# Side chains at the interface of a minibinder and Nuc

Our target was Nuc: MKYLLIVLCITSLACSSNEPFDNSSLLPPVQTESTGKSSVVKITKVIDGDTMDVRFEDGTIDRVRLLGVDTPETNAKNKSNEYRDITDLKCLTRWGDKSDDYARTVLDGKEVRLVFDDEAGERGYYGRLLAYIELDGYDFNESLISRGYARVYEEGTSSREKRYLSMQGKAILLGIGLWGDCIN

We started from this minibinder: MDLLKRLARKLLKAPDKEFRAFVEVAMEVAIEQGSEIGLVAIAEFLLAAYEEAEPEKREFVKRVLEDFLEATEGIEGEELDRIKERAREALQ

Structure prediction before any mutation:
């Protein structure tokens, strides 16, 4: 017990759940995370925790669906088999609301970098852009996982899936976010 | 109550891919940092998981532990050597 928790806290930059949004205190982004095409955009509207509208430099508006993550539903039914063994669906809805608020607080009005993933393709089923969001070198998609606002979305393709799954495992073990609050 | 075994049970419920990702990333970090304590903790976790695993998952955990032993071959440490010996005995 003590060795695992100590190692996770000492070697993981996600030990503090109350930490200000500051990616500089985490491991720096791996250069390979930035190998895909990218664009600087402004977040014009956060729709929900994993969906937002952006404006490109040329004025083009588009809708982004975040790669690799899935935040709980707020207006649709959550399913008992999507968040491991969590069955408290009302709790999941509350965390969907928290995920929305987190995304708005961090991203609304900000200039960010959209990073595309060649393995995932440019657009999903509904025509939304598929991307990671990097804010000042920080992986916002990862922060949803590490803070317990989202699950890893394994149904889609993401080259960052291994790292996100590892962060989810840590969040589950430490009871971070929804993984602590919604445990039955 | 053995809290290490309880935590192992939590992660054993995860899909094999998630379990493996957790172990591999933790190991990569411990190796990068030169942390013998980190590697020992991972080995202790894997041994607990092996003991707690249901029969259908036990072979998978065995493979993960074997991969750990292979990946840490040539890494020296008094405590690490002791836990690796315990792991080899458990896998027999």
């Amino acid at each position: 017990m003590k060795y695992l928790l100590i190692v996770l806290c000492i070697t993981s930059l996600a030990c503090s759940s109350n930490e200000p949004f500051d990616n500089s205190s985490l491991l720096p982004p791996v250069q390979t995370e930035s190998t895909g095409k990218s664009s600087v955009v402004k977040i014009t509207k956060v729709i929900d925790g994993d969906t937002m509208d952006v404006r490109f430099e040329d004025g083009t508006i588009d809708r982004v669906r975040l790669l690799g993550v899935d935040t709980p539903e707020t207006n649709a039914k959550n399913k008992s088999n999507e968040y491991r063994d969590i069955t408290d669906l009302k709790c999941l809805t509350r965390w969907g609301d928290k995920s929305d608020d987190y995304a708005r607080t961090v991203l609304d009005g900000k200039e960010v970098r959209l990073v595309f993933d060649d393995e995932a393709g440019e657009r999903g089923y509904y025509g939304r852009l598929l991307a990671y969001i990097e804010l000042d070198g920080y992986d916002f998609n990862e922060s949803l996982i590490s803070r317990g606002y989202a699950r890893v979305y394994e149904e889609g393709t993401s080259s960052r899936e291994k790292r996100y799954l590892s962060m989810q495992g840590k969040a589950i073990l430490l009871g971070i976010g929804l993984w602590g609050d919604c445990i039955n | 109550m053995d809290l290490l075994k309880r935590l192992a049970r939590k992660l054993l419920k995860a899909p094999d891919k998630e379990f493996r990702a957790f172990v591999e990333v933790a190991m990569e970090v411990a190796i990068e940092q030169g942390s013998e304590i980190g590697l020992v903790a991972i080995a202790e976790f894997l041994l607990a998981a092996y003991e707690e695993a249901e029969p259908e998952k036990r072979e998978f955990v065995k493979r993960v532990l074997e991969d750990f032993l292979e990946a840490t071959e040539g890494i020296e440490g008094e405590e690490l050597d002791r836990i690796k010996e315990r792991a080899r005995e458990a896998l027999q």

All structures and effects on binding were computational predictions, and none was measured by experiment.

## The binder's second helix

The first design carried F22K, and the calculation strongly disfavored it. In the starting binder, F22 on helix 2 lay against target G169, K170 and L173. With lysine there, the binder could not be placed with confidence. The likely cost was trading a broad, nonpolar ring for a positive charge beside the target's own lysine.

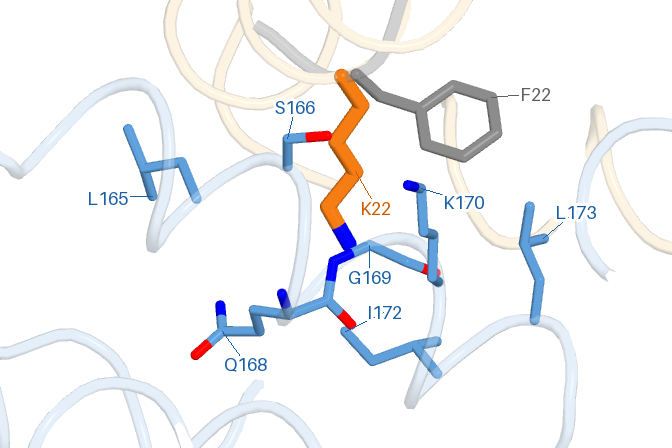
F22K laid onto the earlier pose near target G169, K170 and L173, with the old side chain gray, the new one orange and target residues blue. Only one of the repeated predictions is pictured each time, with dashes for its possible hydrogen bonds; the text follows the consensus of the predictions, so the two can differ.

A21H, again made in the starting design, was predicted to impair binding severely. The alanine had nestled against target K162 and L165, whereas the histidine variant gave no reliable complex. A ring probably needed more room than this site offered.

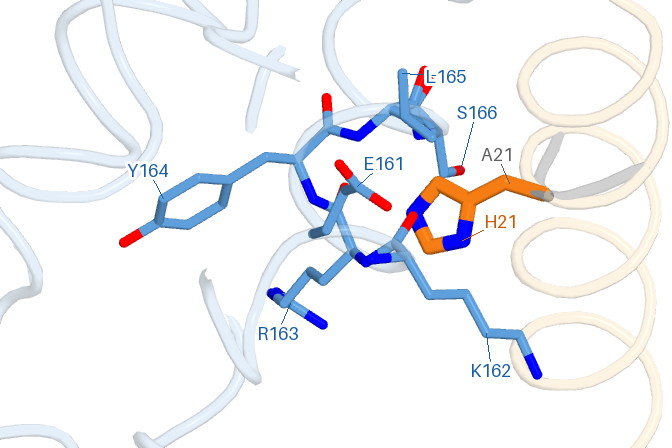
A21H superimposed on the earlier pose, with target K162, L165 and S166.

One turn back along the helix, K17H was computed to be highly unfavorable. K17 had formed a salt bridge with target E161 and leaned on target L165. Histidine, shorter and mostly uncharged, presumably could not fill both roles, and the binder's placement became uncertain.

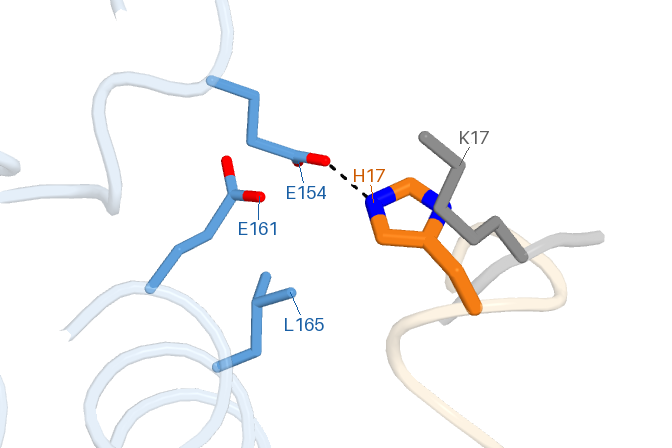
K17H beside target E154, E161 and L165.

Next came E18A, which was heavily disfavored by the calculation. The glutamate had paired with target R84, hydrogen-bonded to target Q168 and touched target L165, although it also sat near the like charge of target E154. No dependable pose emerged with alanine, suggesting that those interactions outweighed any repulsion.

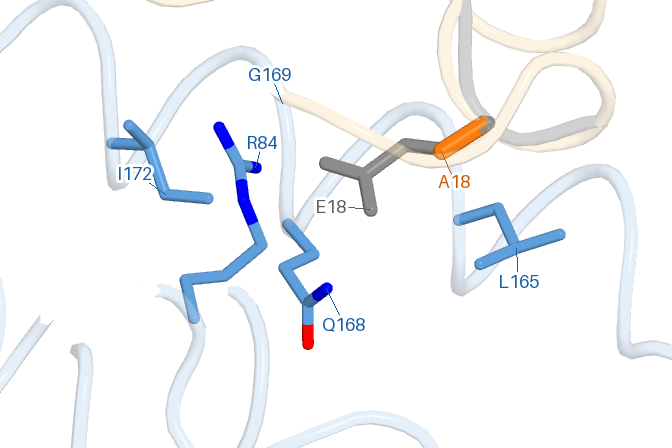
E18A on the earlier pose, among target R84, L165 and Q168.

Farther along helix 2, V29E was predicted to improve binding greatly. Valine had made no lasting contact, while glutamate reached target K170 and formed a salt bridge. Giving that lysine an acidic partner plausibly explained the gain. This design became the current lead, and V29E was carried forward.

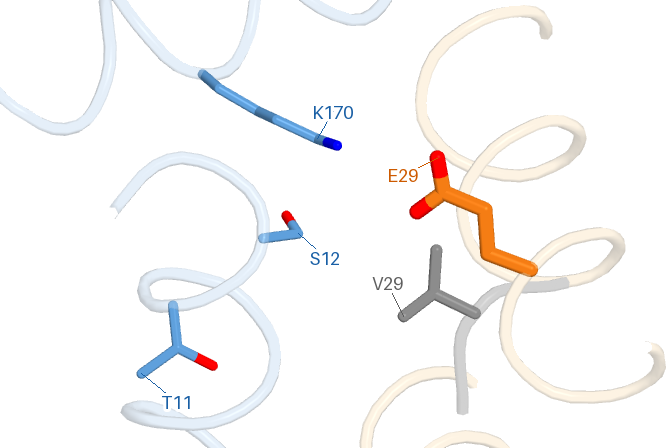
V29E with target T11, S12 and K170.

## The binder's third helix

On helix 3, E44F left predicted binding about the same. The glutamate had had no steady partner, and phenylalanine settled against target I6. Elsewhere, binder E79 gained a salt bridge to target K2, while binder P15 lost touch with target R84. These changes may have offset one another, and the mutation was not kept.

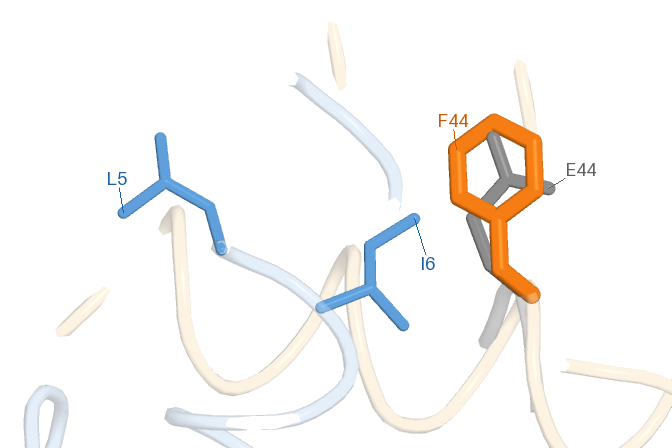
E44F next to target L5 and I6.

The calculation was indifferent to V40A. Neither valine nor alanine engaged the target consistently from this helix 3 position, so there was apparently little to gain or lose. The current lead stood.

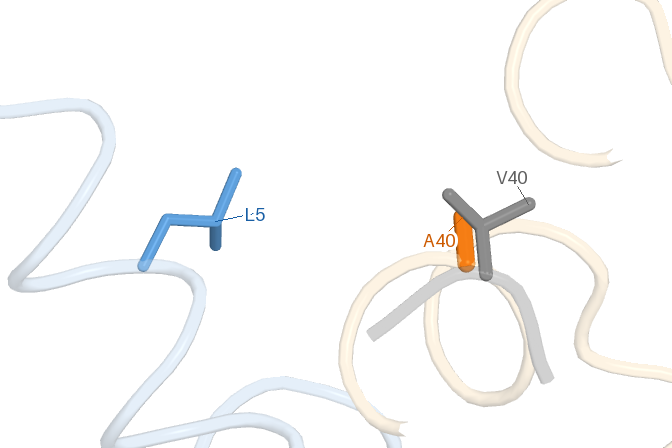
V40A shown with target L5.

## The charged residues of helix 2

Back on helix 2, E28I was computed to be very unfavorable. E28 had made a salt bridge with target K162, and isoleucine found no stable contact in its place. Binder I37 did pick up a contact with target C9, but that seemed poor compensation for the missing charge pair.

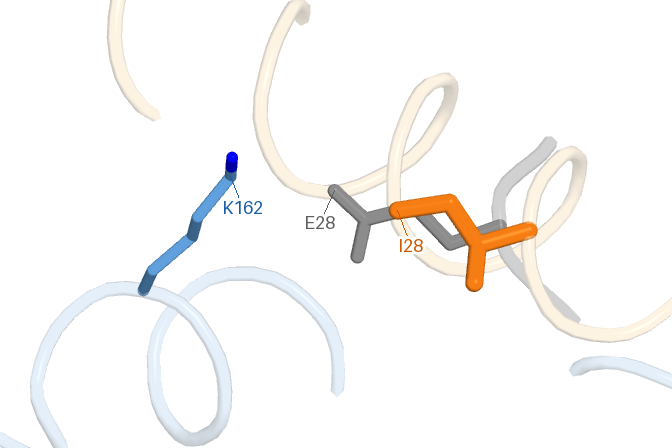
E28I alongside target K162.

The charge reversal E18R was predicted to impair binding sharply. In the current lead, E18 still engaged target R84, L165 and Q168. Arginine would have set one positive charge against another, and the model offered no trustworthy arrangement. Taken with E18A, this pointed to a need for the acidic group itself.

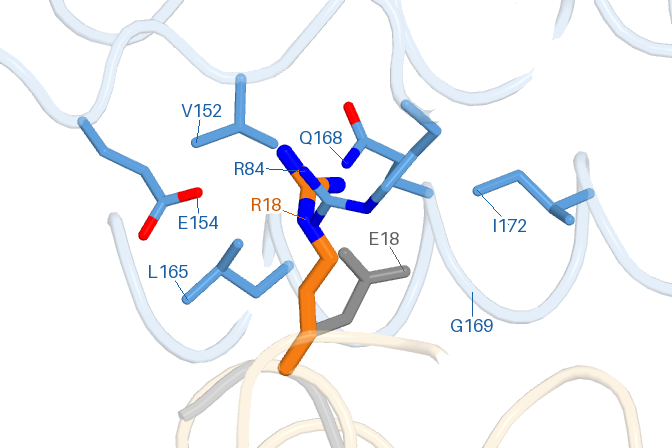
E18R overlaid on the earlier pose, near target R84, E154, L165 and Q168.

K17E reversed the neighboring charge, and the calculation strongly disfavored it. The lysine had paired with target E161 and rested on target L165, while the glutamate variant had no well-defined placement. Repulsion may have contributed, but histidine had also fared badly, so the common cause was probably the loss of a long, positive side chain. The current lead still carried only V29E.

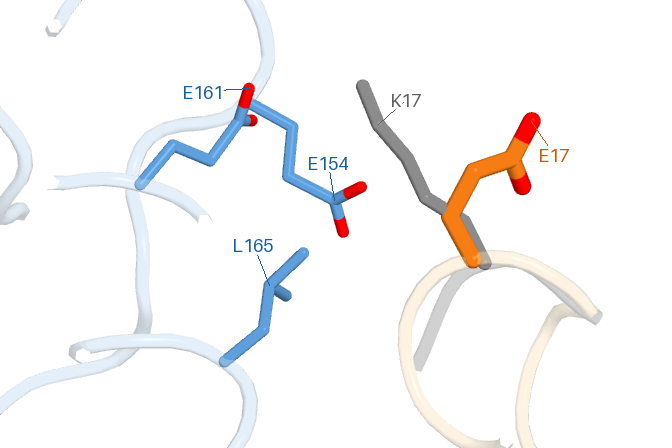
K17E with target E154, E161 and L165.

## The binder's loop and helices around target L173 and I10

A14F, in the loop between helices 1 and 2, was favored by the calculation. Alanine had only grazed target R84, whereas phenylalanine spread across target R84, G169, I172 and L173. Binder L11 also came to rest on target L173, though the salt bridge between binder E29 and target K170 dropped out of this model. Covering more nonpolar surface apparently outweighed that loss, and V29E+A14F became the current lead.

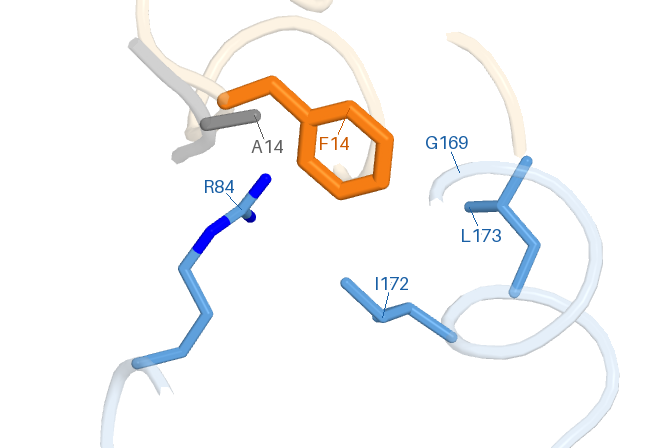
A14F among target R84, G169, I172 and L173.

With A26T on helix 2, computed binding hardly changed. Alanine had had no persistent contact, and threonine merely brushed target I10, S166 and K170. Binder E18 gained a hydrogen bond to the backbone of target G169, but binder L7 and L11 both parted from target L173. The exchange looked roughly even, and A26 stayed.

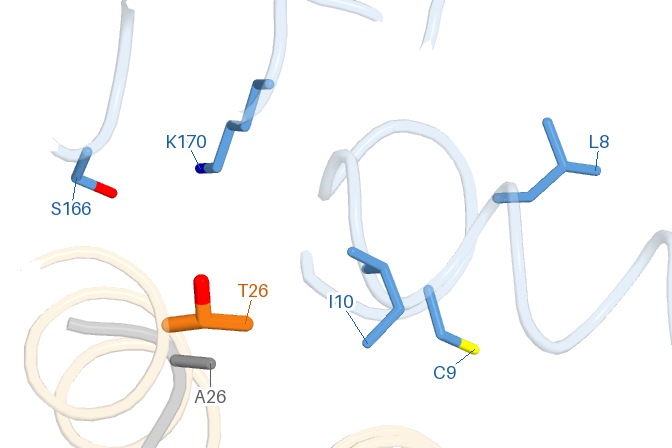
A26T near target I10, S166 and K170.

In helix 1, L11A was predicted to improve binding. Leucine had pressed against target L173, which alanine scarcely reached, so the local contact did not explain the result. Elsewhere, binder L3 met target V7, and binder K10 and E18 gained hydrogen bonds to the target backbone at L173 and G169, respectively. Perhaps the smaller side chain let its neighbors settle more closely. The current lead was now V29E+A14F+L11A.

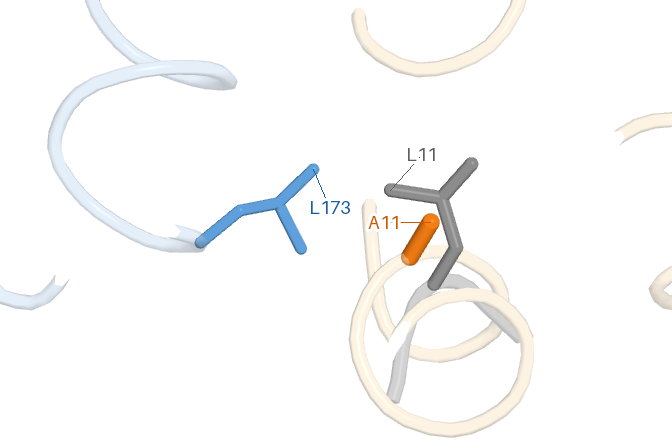
L11A beside target L173.

At the same position, A11W was computed to be about neutral. Where alanine had just skimmed target L173, tryptophan covered target G169, K170 and L173. The pose shifted, however. Binder E18 gained packing against target G169, while binder L7 lost target V7 and L173, and binder K10 lost its hydrogen bond to target L173. The bulk seemed only to swap some contacts for others, so alanine was retained.

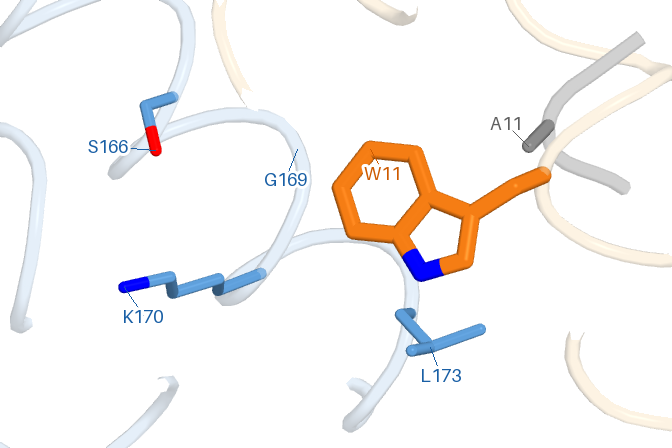
A11W with target S166, G169, K170 and L173.

F22K was then tried in the current lead, and was again predicted to impair binding severely. By now the ring touched target I10 as well as G169, K170 and L173, and lysine once more left the complex unresolved. The accumulated mutations evidently had not made this nonpolar contact dispensable.

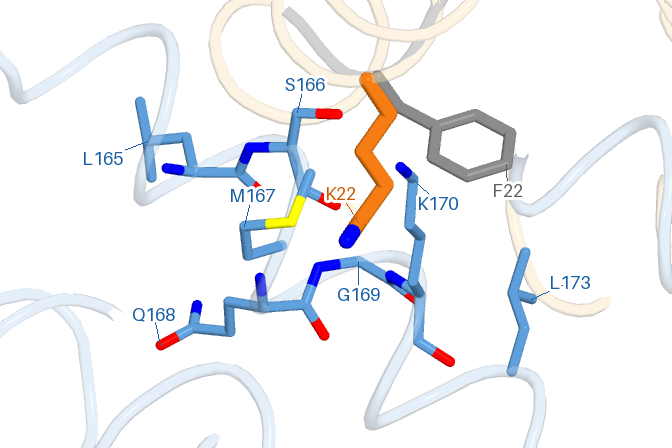
F22K placed on the current lead's pose, near target G169, K170 and L173.

A41S, on helix 3, was neither favored nor disfavored by the calculation. Alanine had lightly touched target C9 and I10, and serine sat against target I6. Its hydroxyl gained no hydrogen bond to the target, which may be why so little changed. The current lead was kept.

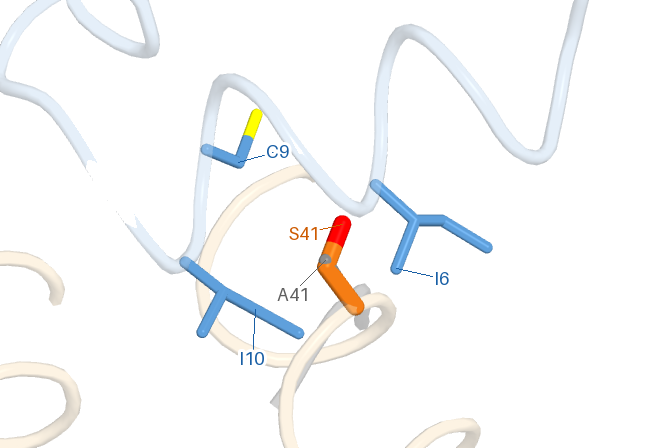
A41S near target I6, C9 and I10.

## The interface as a whole

The best design overall was L11A+A14F+V29E, predicted to bind far better than the start: MDLLKRLARKALKFPDKEFRAFVEVAMEEAIEQGSEIGLVAIAEFLLAAYEEAEPEKREFVKRVLEDFLEATEGIEGEELDRIKERAREALQ

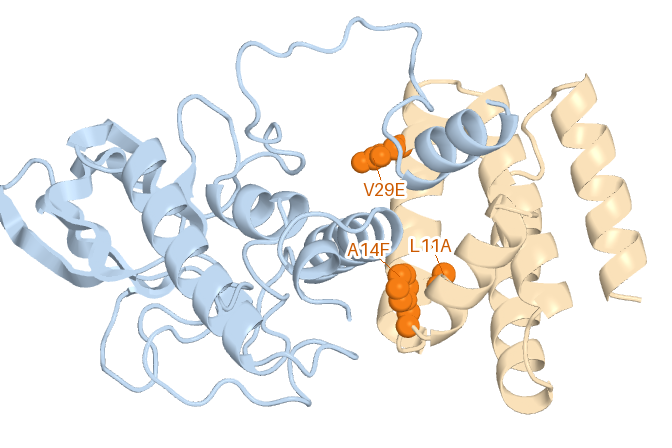
The final complex, with the target pale blue, the binder pale orange and the side chains changed by L11A+A14F+V29E as orange spheres.

In this confidently modeled complex, binder helix 2 carried most of the interface, and the predictions favored complementary charges along it. Position 17 called for a long, positive side chain facing target E154 and E161. Acidic groups were preferred at 18, opposite target R84 and Q168, and at 28, opposite target K162. Binder E29 completed the set, pairing with target R163 and K170 in the final model and hydrogen-bonding to target S12.

The predictions also favored aromatic rings at binder positions 14 and 22, over the target surface around G169 and L173, and a small residue at 21. At binder position 11, alanine was preferred to leucine and tryptophan added nothing, while the mutations tried at 26, 40, 41 and 44 made little difference. The changes to avoid, by these calculations, were bulk at 21, a positive charge in place of the ring at 22, and giving up the matched charges at 17, 18 or 28.